The starting design was an antibody Fv, modelled with loops from both VH and VL against a largely helical stretch of its target, the molybdopterin synthase sulfur carrier subunit from Actinomyces.

Target sequence: MPPSPETASTAHAESLPETSSESPPETLSVTLRYFAAAAEAAGHPEERLDLPAGTTLAGLREQLAGRDLEMARVIPICSFLVNSVSTPADSLTPLAHGDAVDVLPPFAGG

Starting design: VH: QVQLQESGPGLVKPSQTLSLTCSFSGFSLRTSFYVAGWIRQPSGKGLEWLAHIINSINTHYNPSLKSRLTISKDTSKNQVSLKITSVTAADTAVYFCARLNLESDPRWSWGQGTLVTVSS VL: DIQMTQSTSSLSASVGDRVTITCRASQSVNNYLNWYQQKPGKAVKLLIYWASSLESGVPSRFSGSGSGTDYTLTISSLQQEDFATYFCQQDYSDALTFGQGTKLEIK

A model of the two together, with the target as the first chain:
Amino acid sequence: MPPSPETASTAHAESLPETSSESPPETLSVTLRYFAAAAEAAGHPEERLDLPAGTTLAGLREQLAGRDLEMARVIPICSFLVNSVSTPADSLTPLAHGDAVDVLPPFAGG
Amino acid sequence: QVQLQESGPGLVKPSQTLSLTCSFSGFSLRTSFYVAGWIRQPSGKGLEWLAHIINSINTHYNPSLKSRLTISKDTSKNQVSLKITSVTAADTAVYFCARLNLESDPRWSWGQGTLVTVSS
Amino acid sequence: DIQMTQSTSSLSASVGDRVTITCRASQSVNNYLNWYQQKPGKAVKLLIYWASSLESGVPSRFSGSGSGTDYTLTISSLQQEDFATYFCQQDYSDALTFGQGTKLEIK
């Protein structure tokens, strides 16, 4: 009895939810679209980014601003749309897998 | 107003690890965007950038020194620290911390510096 | 990384002179260029940031200009307290670099 439950529960605990997916459930993917000065700072107009599950827009914003000095200067002054909805840059609501995030620098477009 | 204060050991023996701490006041590492880092100046010589951290996400190191440098932060103490391993007399310098403000007109603020001497 | 060159290491001048110190970057730094003053044994003092913006408390006789790879610090009428070493620094790239410095001495 002990060897079967221990072996099965250990192997199945590791294999049940995590091994059934090629994309582990502990990550999510978002598509970022950068506009104007944000695209210049990012070096491209769009990218797909894999994030830990539970990542918020506020956390994503900090991660983007942390990439390099050009991003550090631009991202803090940008506004954000999540799935085309204006979202506070400090939002603590978790992002969902497949979310589209638009990164919009200030009106002056710099 | 933001102030930066370096703290260091003053004297370090060769081959040991040099540890430096920059304490901030008037600014919080938890709630602000920032770049914080370290520059040094050997006596009578120019300024040499060592490392910086952007928002605790990415660290950047002077390539000529990268293998010996570690920059880190402690948000609970509102501090940024630098470690330099395997020090020699060439590491004797005044060490400055500096911060780039990202919430307004971006410009660097510097501490007053702390002298570290590497000597037996 | 981006090399910053101050071609003049030492410059002699008199009180009242107009002084120009130059700095060249090995590639464009897009006005992410700062100027600092340092007197012997003293802390580094920011004078100019973003190529031409004057730091608070810095006398208006100091000015910065230039773009791309070529930048200039100008002191319009040199004062006794301006004898010091001047450094340029770029913060365009993540590998921050400084010019070697230009020492301004009494003639």

Numbering runs sequentially along each chain and follows no antibody scheme. VH F33 lay against target R61, E62, A65 and P76, VH I54 covered target G66, D68 and L69, and VH N58 hydrogen-bonded to the target backbone at G66 and R67. VL D91 formed a salt bridge with target R73, while VL Y92 and D94 hydrogen-bonded to target E70 and the L69 backbone, respectively.

All structures and outcomes here came from computation rather than experiment. Each trial was built on and compared with the baseline, the best design up to that point.

## Trial 1: VH 102, VL 92

Adding L to Y at VH position 102 and Y to L at VL position 92 was predicted to leave binding about the same. The VH tyrosine kept target A72 but traded R73 for P76. The VL leucine still touched target E70, though without a hydroxyl to hydrogen-bond to it. Neither was kept.

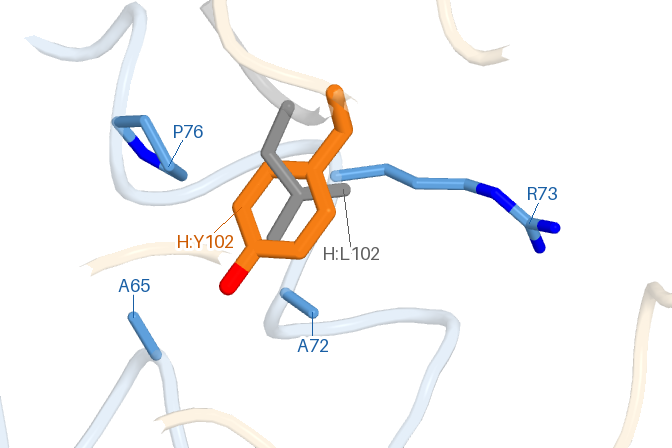
L to Y at VH position 102 is shown with target A65, A72, R73 and P76, the old side chain gray, the new orange and the target blue. The close-ups each come from a single predicted structure, whose polar contacts are dashed; the text goes by what most predictions agree on, which may be fewer bonds.

## Trial 2: VH 33, VL 96

Given F to S at VH position 33 and L to D at VL position 96, the model expected greatly diminished binding. No reliable pose emerged. Removing a broad aromatic contact and placing a charge near hydrophobic target L69 were both plausible causes.

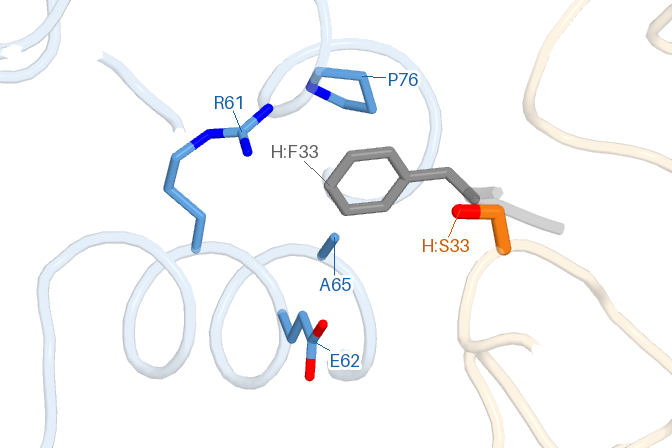
F to S at VH position 33 is shown with target R61, E62, A65 and P76.

## Trial 3: VH 54, VL 94

The takeaway for I to F at VH position 54 with D to V at VL position 94 was that predicted binding deteriorated. The phenylalanine gained target A65 and A72 but left D68. The valine removed a like-charge pairing with target D68, yet lost the hydrogen bond to the target L69 backbone, possibly a poor exchange.

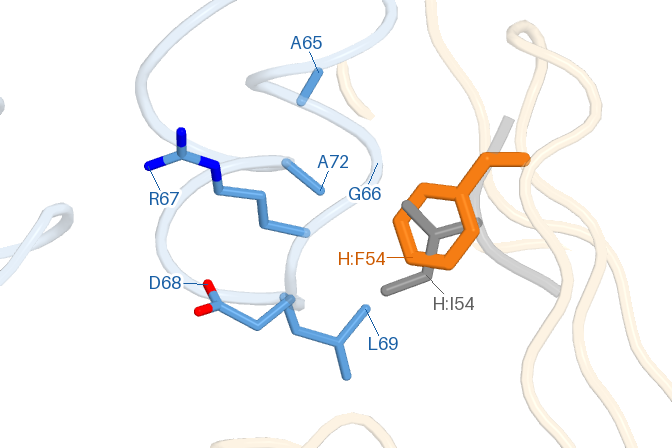
I to F at VH position 54 is shown with target A65, G66, D68, L69 and A72.

## Trial 4: VH 105

With D to E at VH position 105, the Fv was predicted to bind more tightly, and this became the baseline. Neither acid touched the target steadily. Elsewhere, VH P106 met target R73 and VL D94 settled against target L69, while VL Y92 lost its hydrogen bond to target E70. The benefit was presumably indirect.

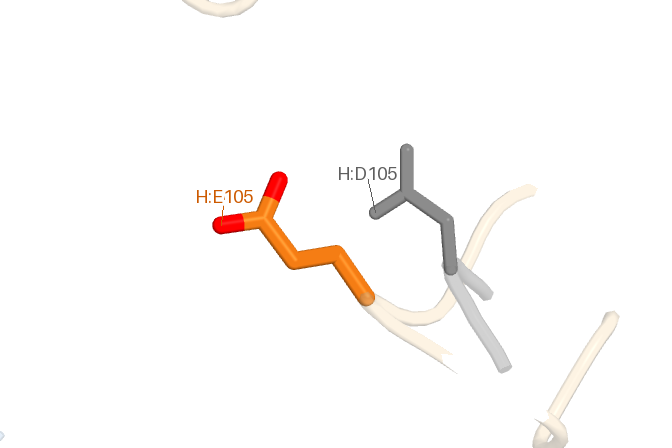
D to E at VH position 105 is shown, with no target residue near enough to draw.

## Trial 5: VL 94 and 96

When it came to D to S at VL position 94 and L to F at VL position 96, modelled binding got much worse. The phenylalanine reached target L69, but the serine lost the hydrogen bond to that residue's backbone. VH V35 also left target L69, and VH P106 left target R73. The missing bond or crowding by the ring could have been responsible.

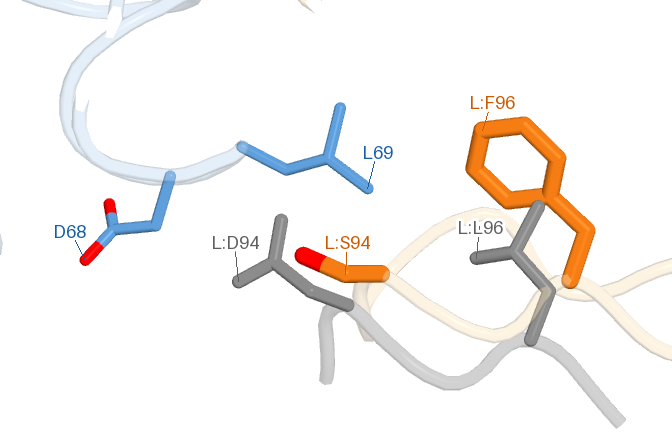
D to S at VL position 94 and L to F at VL position 96 are shown with target D68 and L69.

## Trial 6: VH 33

Introducing F to N at VH position 33 was expected to weaken binding. The small, polar asparagine held none of the ring's contacts with target R61, E62, A65 and P76, and VH N58 lost its hydrogen bond to target R67. This lone substitution suggested that a broad nonpolar surface mattered here.

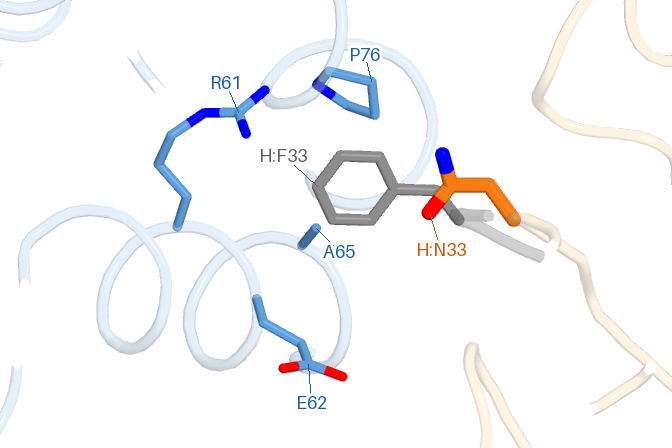
F to N at VH position 33 is shown with target R61, E62, A65 and P76.

## Trial 7: VH 54 and 100

Given I to D at VH position 54 and L to E at VH position 100, the model expected far weaker binding and could not place the Fv with confidence. Both original side chains lay near target L69, where acids would probably shed water without finding a compensating partner.

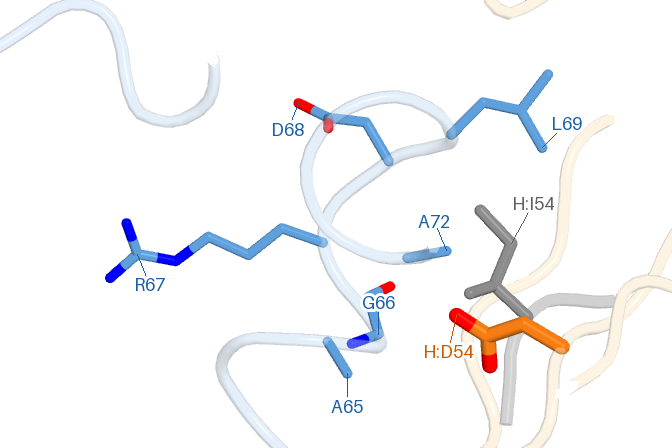
I to D at VH position 54 is overlaid on the earlier pose with target G66, D68 and L69.

## Trial 8: VH 55, VL 32

For N to Y at VH position 55 with Y to R at VL position 32, the takeaway was that predicted binding held roughly steady. The new tyrosine leaned on and hydrogen-bonded to target E62, which asparagine had only grazed. The arginine gave up packing against target R73 for a salt bridge with target E70, but sat near R73's like charge. Gains and costs may have cancelled, and the baseline stayed.

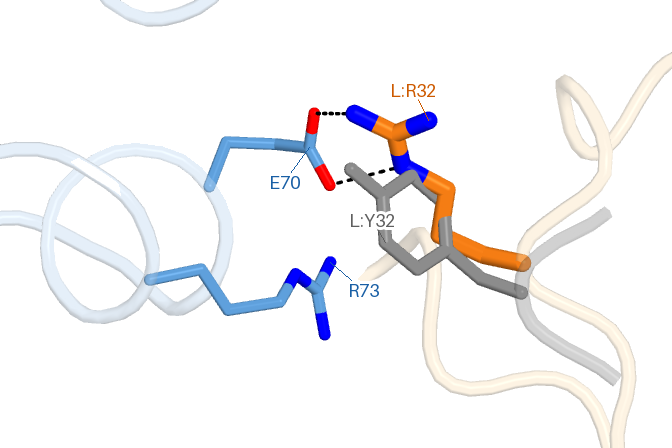
Y to R at VL position 32 is shown with target E70 and R73.

## Trial 9: VH 55 and 107

With N to Y at VH position 55 and R to S at VH position 107, the Fv was predicted to bind more loosely. The tyrosine again engaged target E62, but VH N58 lost its hydrogen bond to target R67. Neither residue at VH 107 made lasting target contact, leaving its role unexplained.

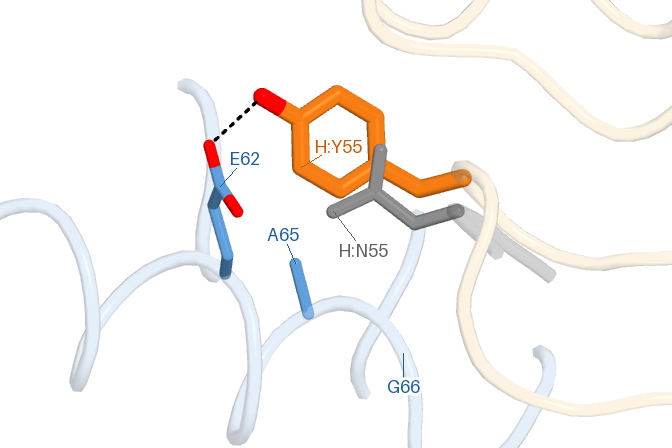
N to Y at VH position 55 is shown with target E62, A65 and G66.

## Trial 10: VH 100 and 106

As for L to R at VH position 100 and P to G at VH position 106, computed binding got far worse, with no dependable pose. Arginine may have been unwelcome near hydrophobic target L69 and positive R73. Glycine removed the proline ring that had rested on target R73 and perhaps loosened the loop.

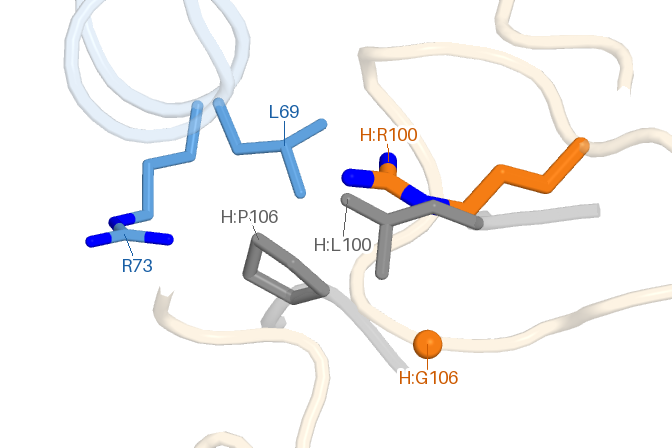
L to R at VH position 100 and P to G at VH position 106 are shown with target L69 and R73.

## Trial 11: VL 50

Adding W to N at VL position 50 was predicted to make little difference. Neither side chain touched the target consistently, which probably explained why so large a change was tolerated. It was not carried forward.

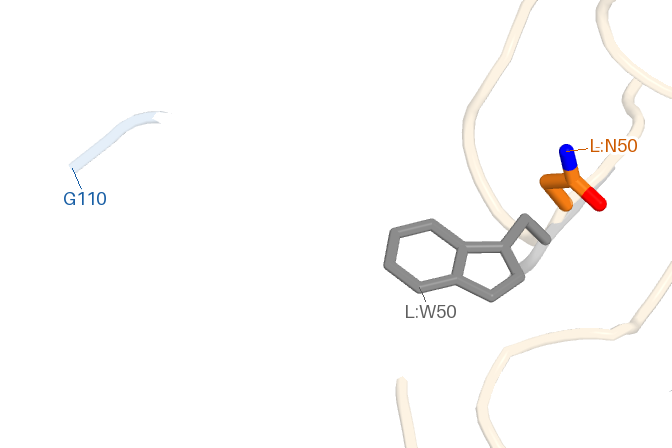
W to N at VL position 50 is shown with target G110.

## Trial 12: VH 55, VL 32

Given N to M at VH position 55 and Y to R at VL position 32, the model expected improved binding, and both entered the baseline. The methionine and VH I57 now lay against target E62, which VH F33 released. The arginine again paired with target E70 near R73. Only VH 55 differed from trial 8, suggesting that flexible methionine fitted better than tyrosine, even without a hydrogen bond.

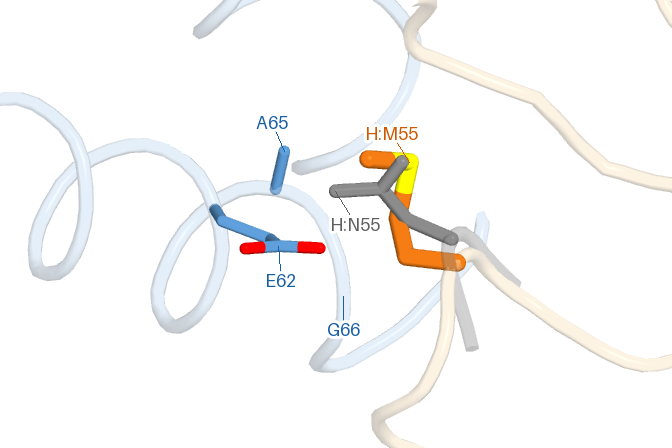
N to M at VH position 55 is shown with target E62, A65 and G66.

## Trial 13: VH 56, VL 93

The upshot of S to F at VH position 56 with S to N at VL position 93 was that predicted binding deteriorated. The phenylalanine gained target E62 as VH I57 lost it, while VL 93 still only brushed target L69. The ring may have displaced a useful neighbour, but the contacts did not settle the cause.

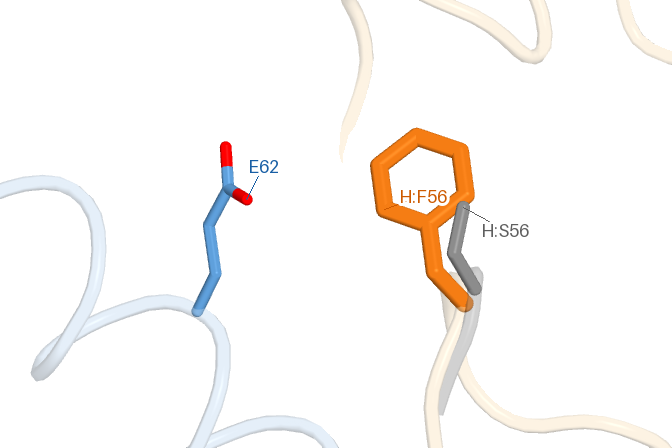
S to F at VH position 56 is shown with target E62.

## Trial 14: VH 60, VL 96

With H to F at VH position 60 and L to I at VL position 96, the Fv was predicted to bind more tightly, and both joined the baseline. Histidine had scarcely reached target R67, whereas phenylalanine rested on target S4 and D68. Isoleucine firmed up a marginal contact with target L69. Better nonpolar fit at either site may have outweighed VH L102 losing target A72.

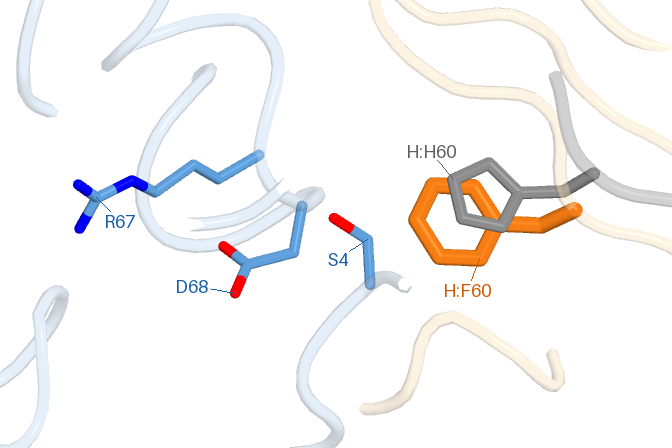
H to F at VH position 60 is shown with target S4, R67 and D68.

## Trial 15: VH 55, VL 32

When it came to M to N at VH position 55 and R to Y at VL position 32, modelled binding got worse. The pose shifted, and the methionine's contact with target E62 and the salt bridge to target E70 disappeared, although tyrosine regained target R73. This reversal supported the pair from trial 12 without separating its members.

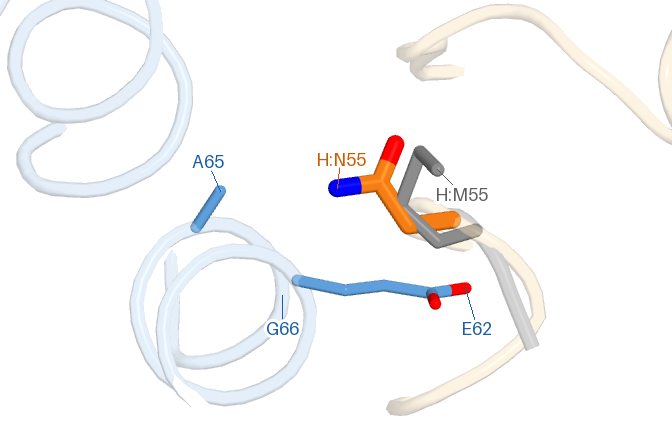
M to N at VH position 55 is shown with target E62, A65 and G66, the old binder overlaid on the new pose.

## Trial 16: VH 54

Introducing I to N at VH position 54 was expected to weaken binding. Asparagine hydrogen-bonded to the target G66 backbone but abandoned target D68 and L69. The pose moved, and VH H52 also lost target L69. New hydrogen bonding apparently could not replace isoleucine's fit.

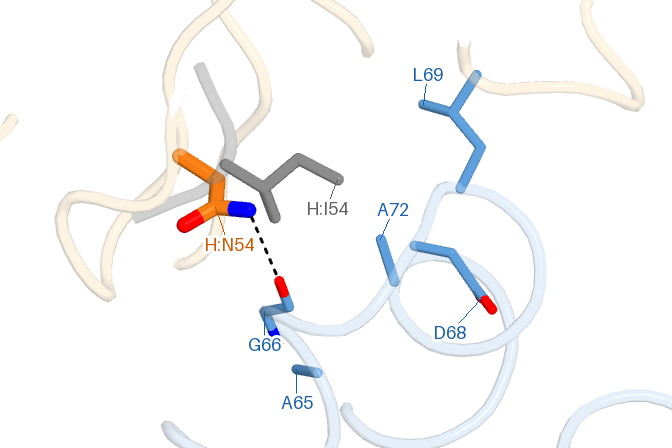
I to N at VH position 54 is shown with target G66, D68 and L69.

## Trial 17: VL 92 and 94

Given Y to H at VL position 92 and D to L at VL position 94, the model expected sharply diminished binding and offered no trustworthy pose. The tyrosine had rested on target E70, and the aspartate had hydrogen-bonded to the target L69 backbone. Leucine's side chain could not make that bond, a plausible cause, though the histidine may have contributed.

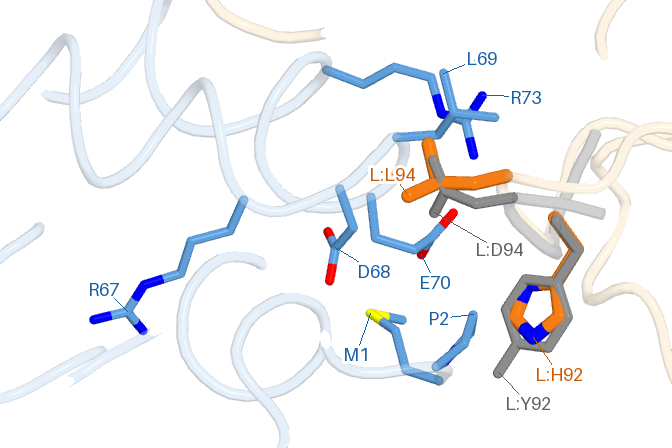
Y to H at VL position 92 and D to L at VL position 94 are overlaid on the earlier pose with target D68, L69, E70 and R73.

## Trial 18: VL 30

The takeaway for N to S at VL position 30 was that predicted binding stayed about level. Only a glancing contact with target E40 was lost, probably too peripheral to matter, and the baseline stood.

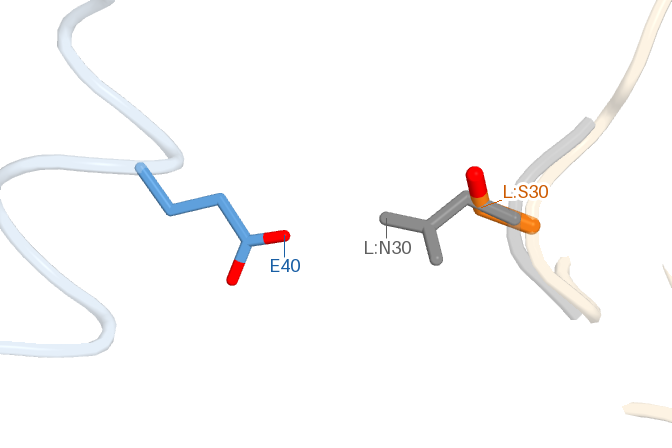
N to S at VL position 30 is shown with target E40.

## The resulting design

The best design was the one from trial 14, predicted to bind far better than the start, with a confidently modelled interface. In VH it carried N to M at position 55, H to F at position 60 and D to E at position 105. In VL it carried Y to R at position 32 and L to I at position 96.

Final design: VH: QVQLQESGPGLVKPSQTLSLTCSFSGFSLRTSFYVAGWIRQPSGKGLEWLAHIIMSINTFYNPSLKSRLTISKDTSKNQVSLKITSVTAADTAVYFCARLNLESEPRWSWGQGTLVTVSS VL: DIQMTQSTSSLSASVGDRVTITCRASQSVNNRLNWYQQKPGKAVKLLIYWASSLESGVPSRFSGSGSGTDYTLTISSLQQEDFATYFCQQDYSDAITFGQGTKLEIK

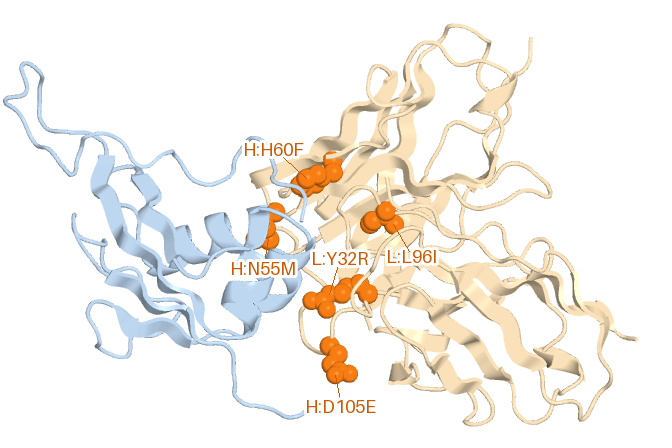
The whole final complex is shown with the target pale blue, the binder pale orange and the side chains that differ from the start as orange spheres.

## What the target wanted

The predictions favored nonpolar cover for the target's helical face: an aromatic ring at VH 33, isoleucine at VH 54, and aliphatic VH V35 and VL I96 around target L69. They also favored methionine at VH 55 against target E62 together with arginine at VL 32 beside target E70, and phenylalanine at VH 60 together with VL I96. Glutamate at VH 105 helped without steady contact.

The polar anchors that persisted were VH N58 on the target backbone, VL D91 on target R73 and VL D94 on the target L69 backbone. Despite the like charge of nearby target D68, every variant replacing VL D94 fared worse, although each carried a second substitution.

The predictions argued against small polar residues at VH 33 or 54 and, from paired substitutions only, against new charges near target L69 or giving up the hydrogen bond to its backbone.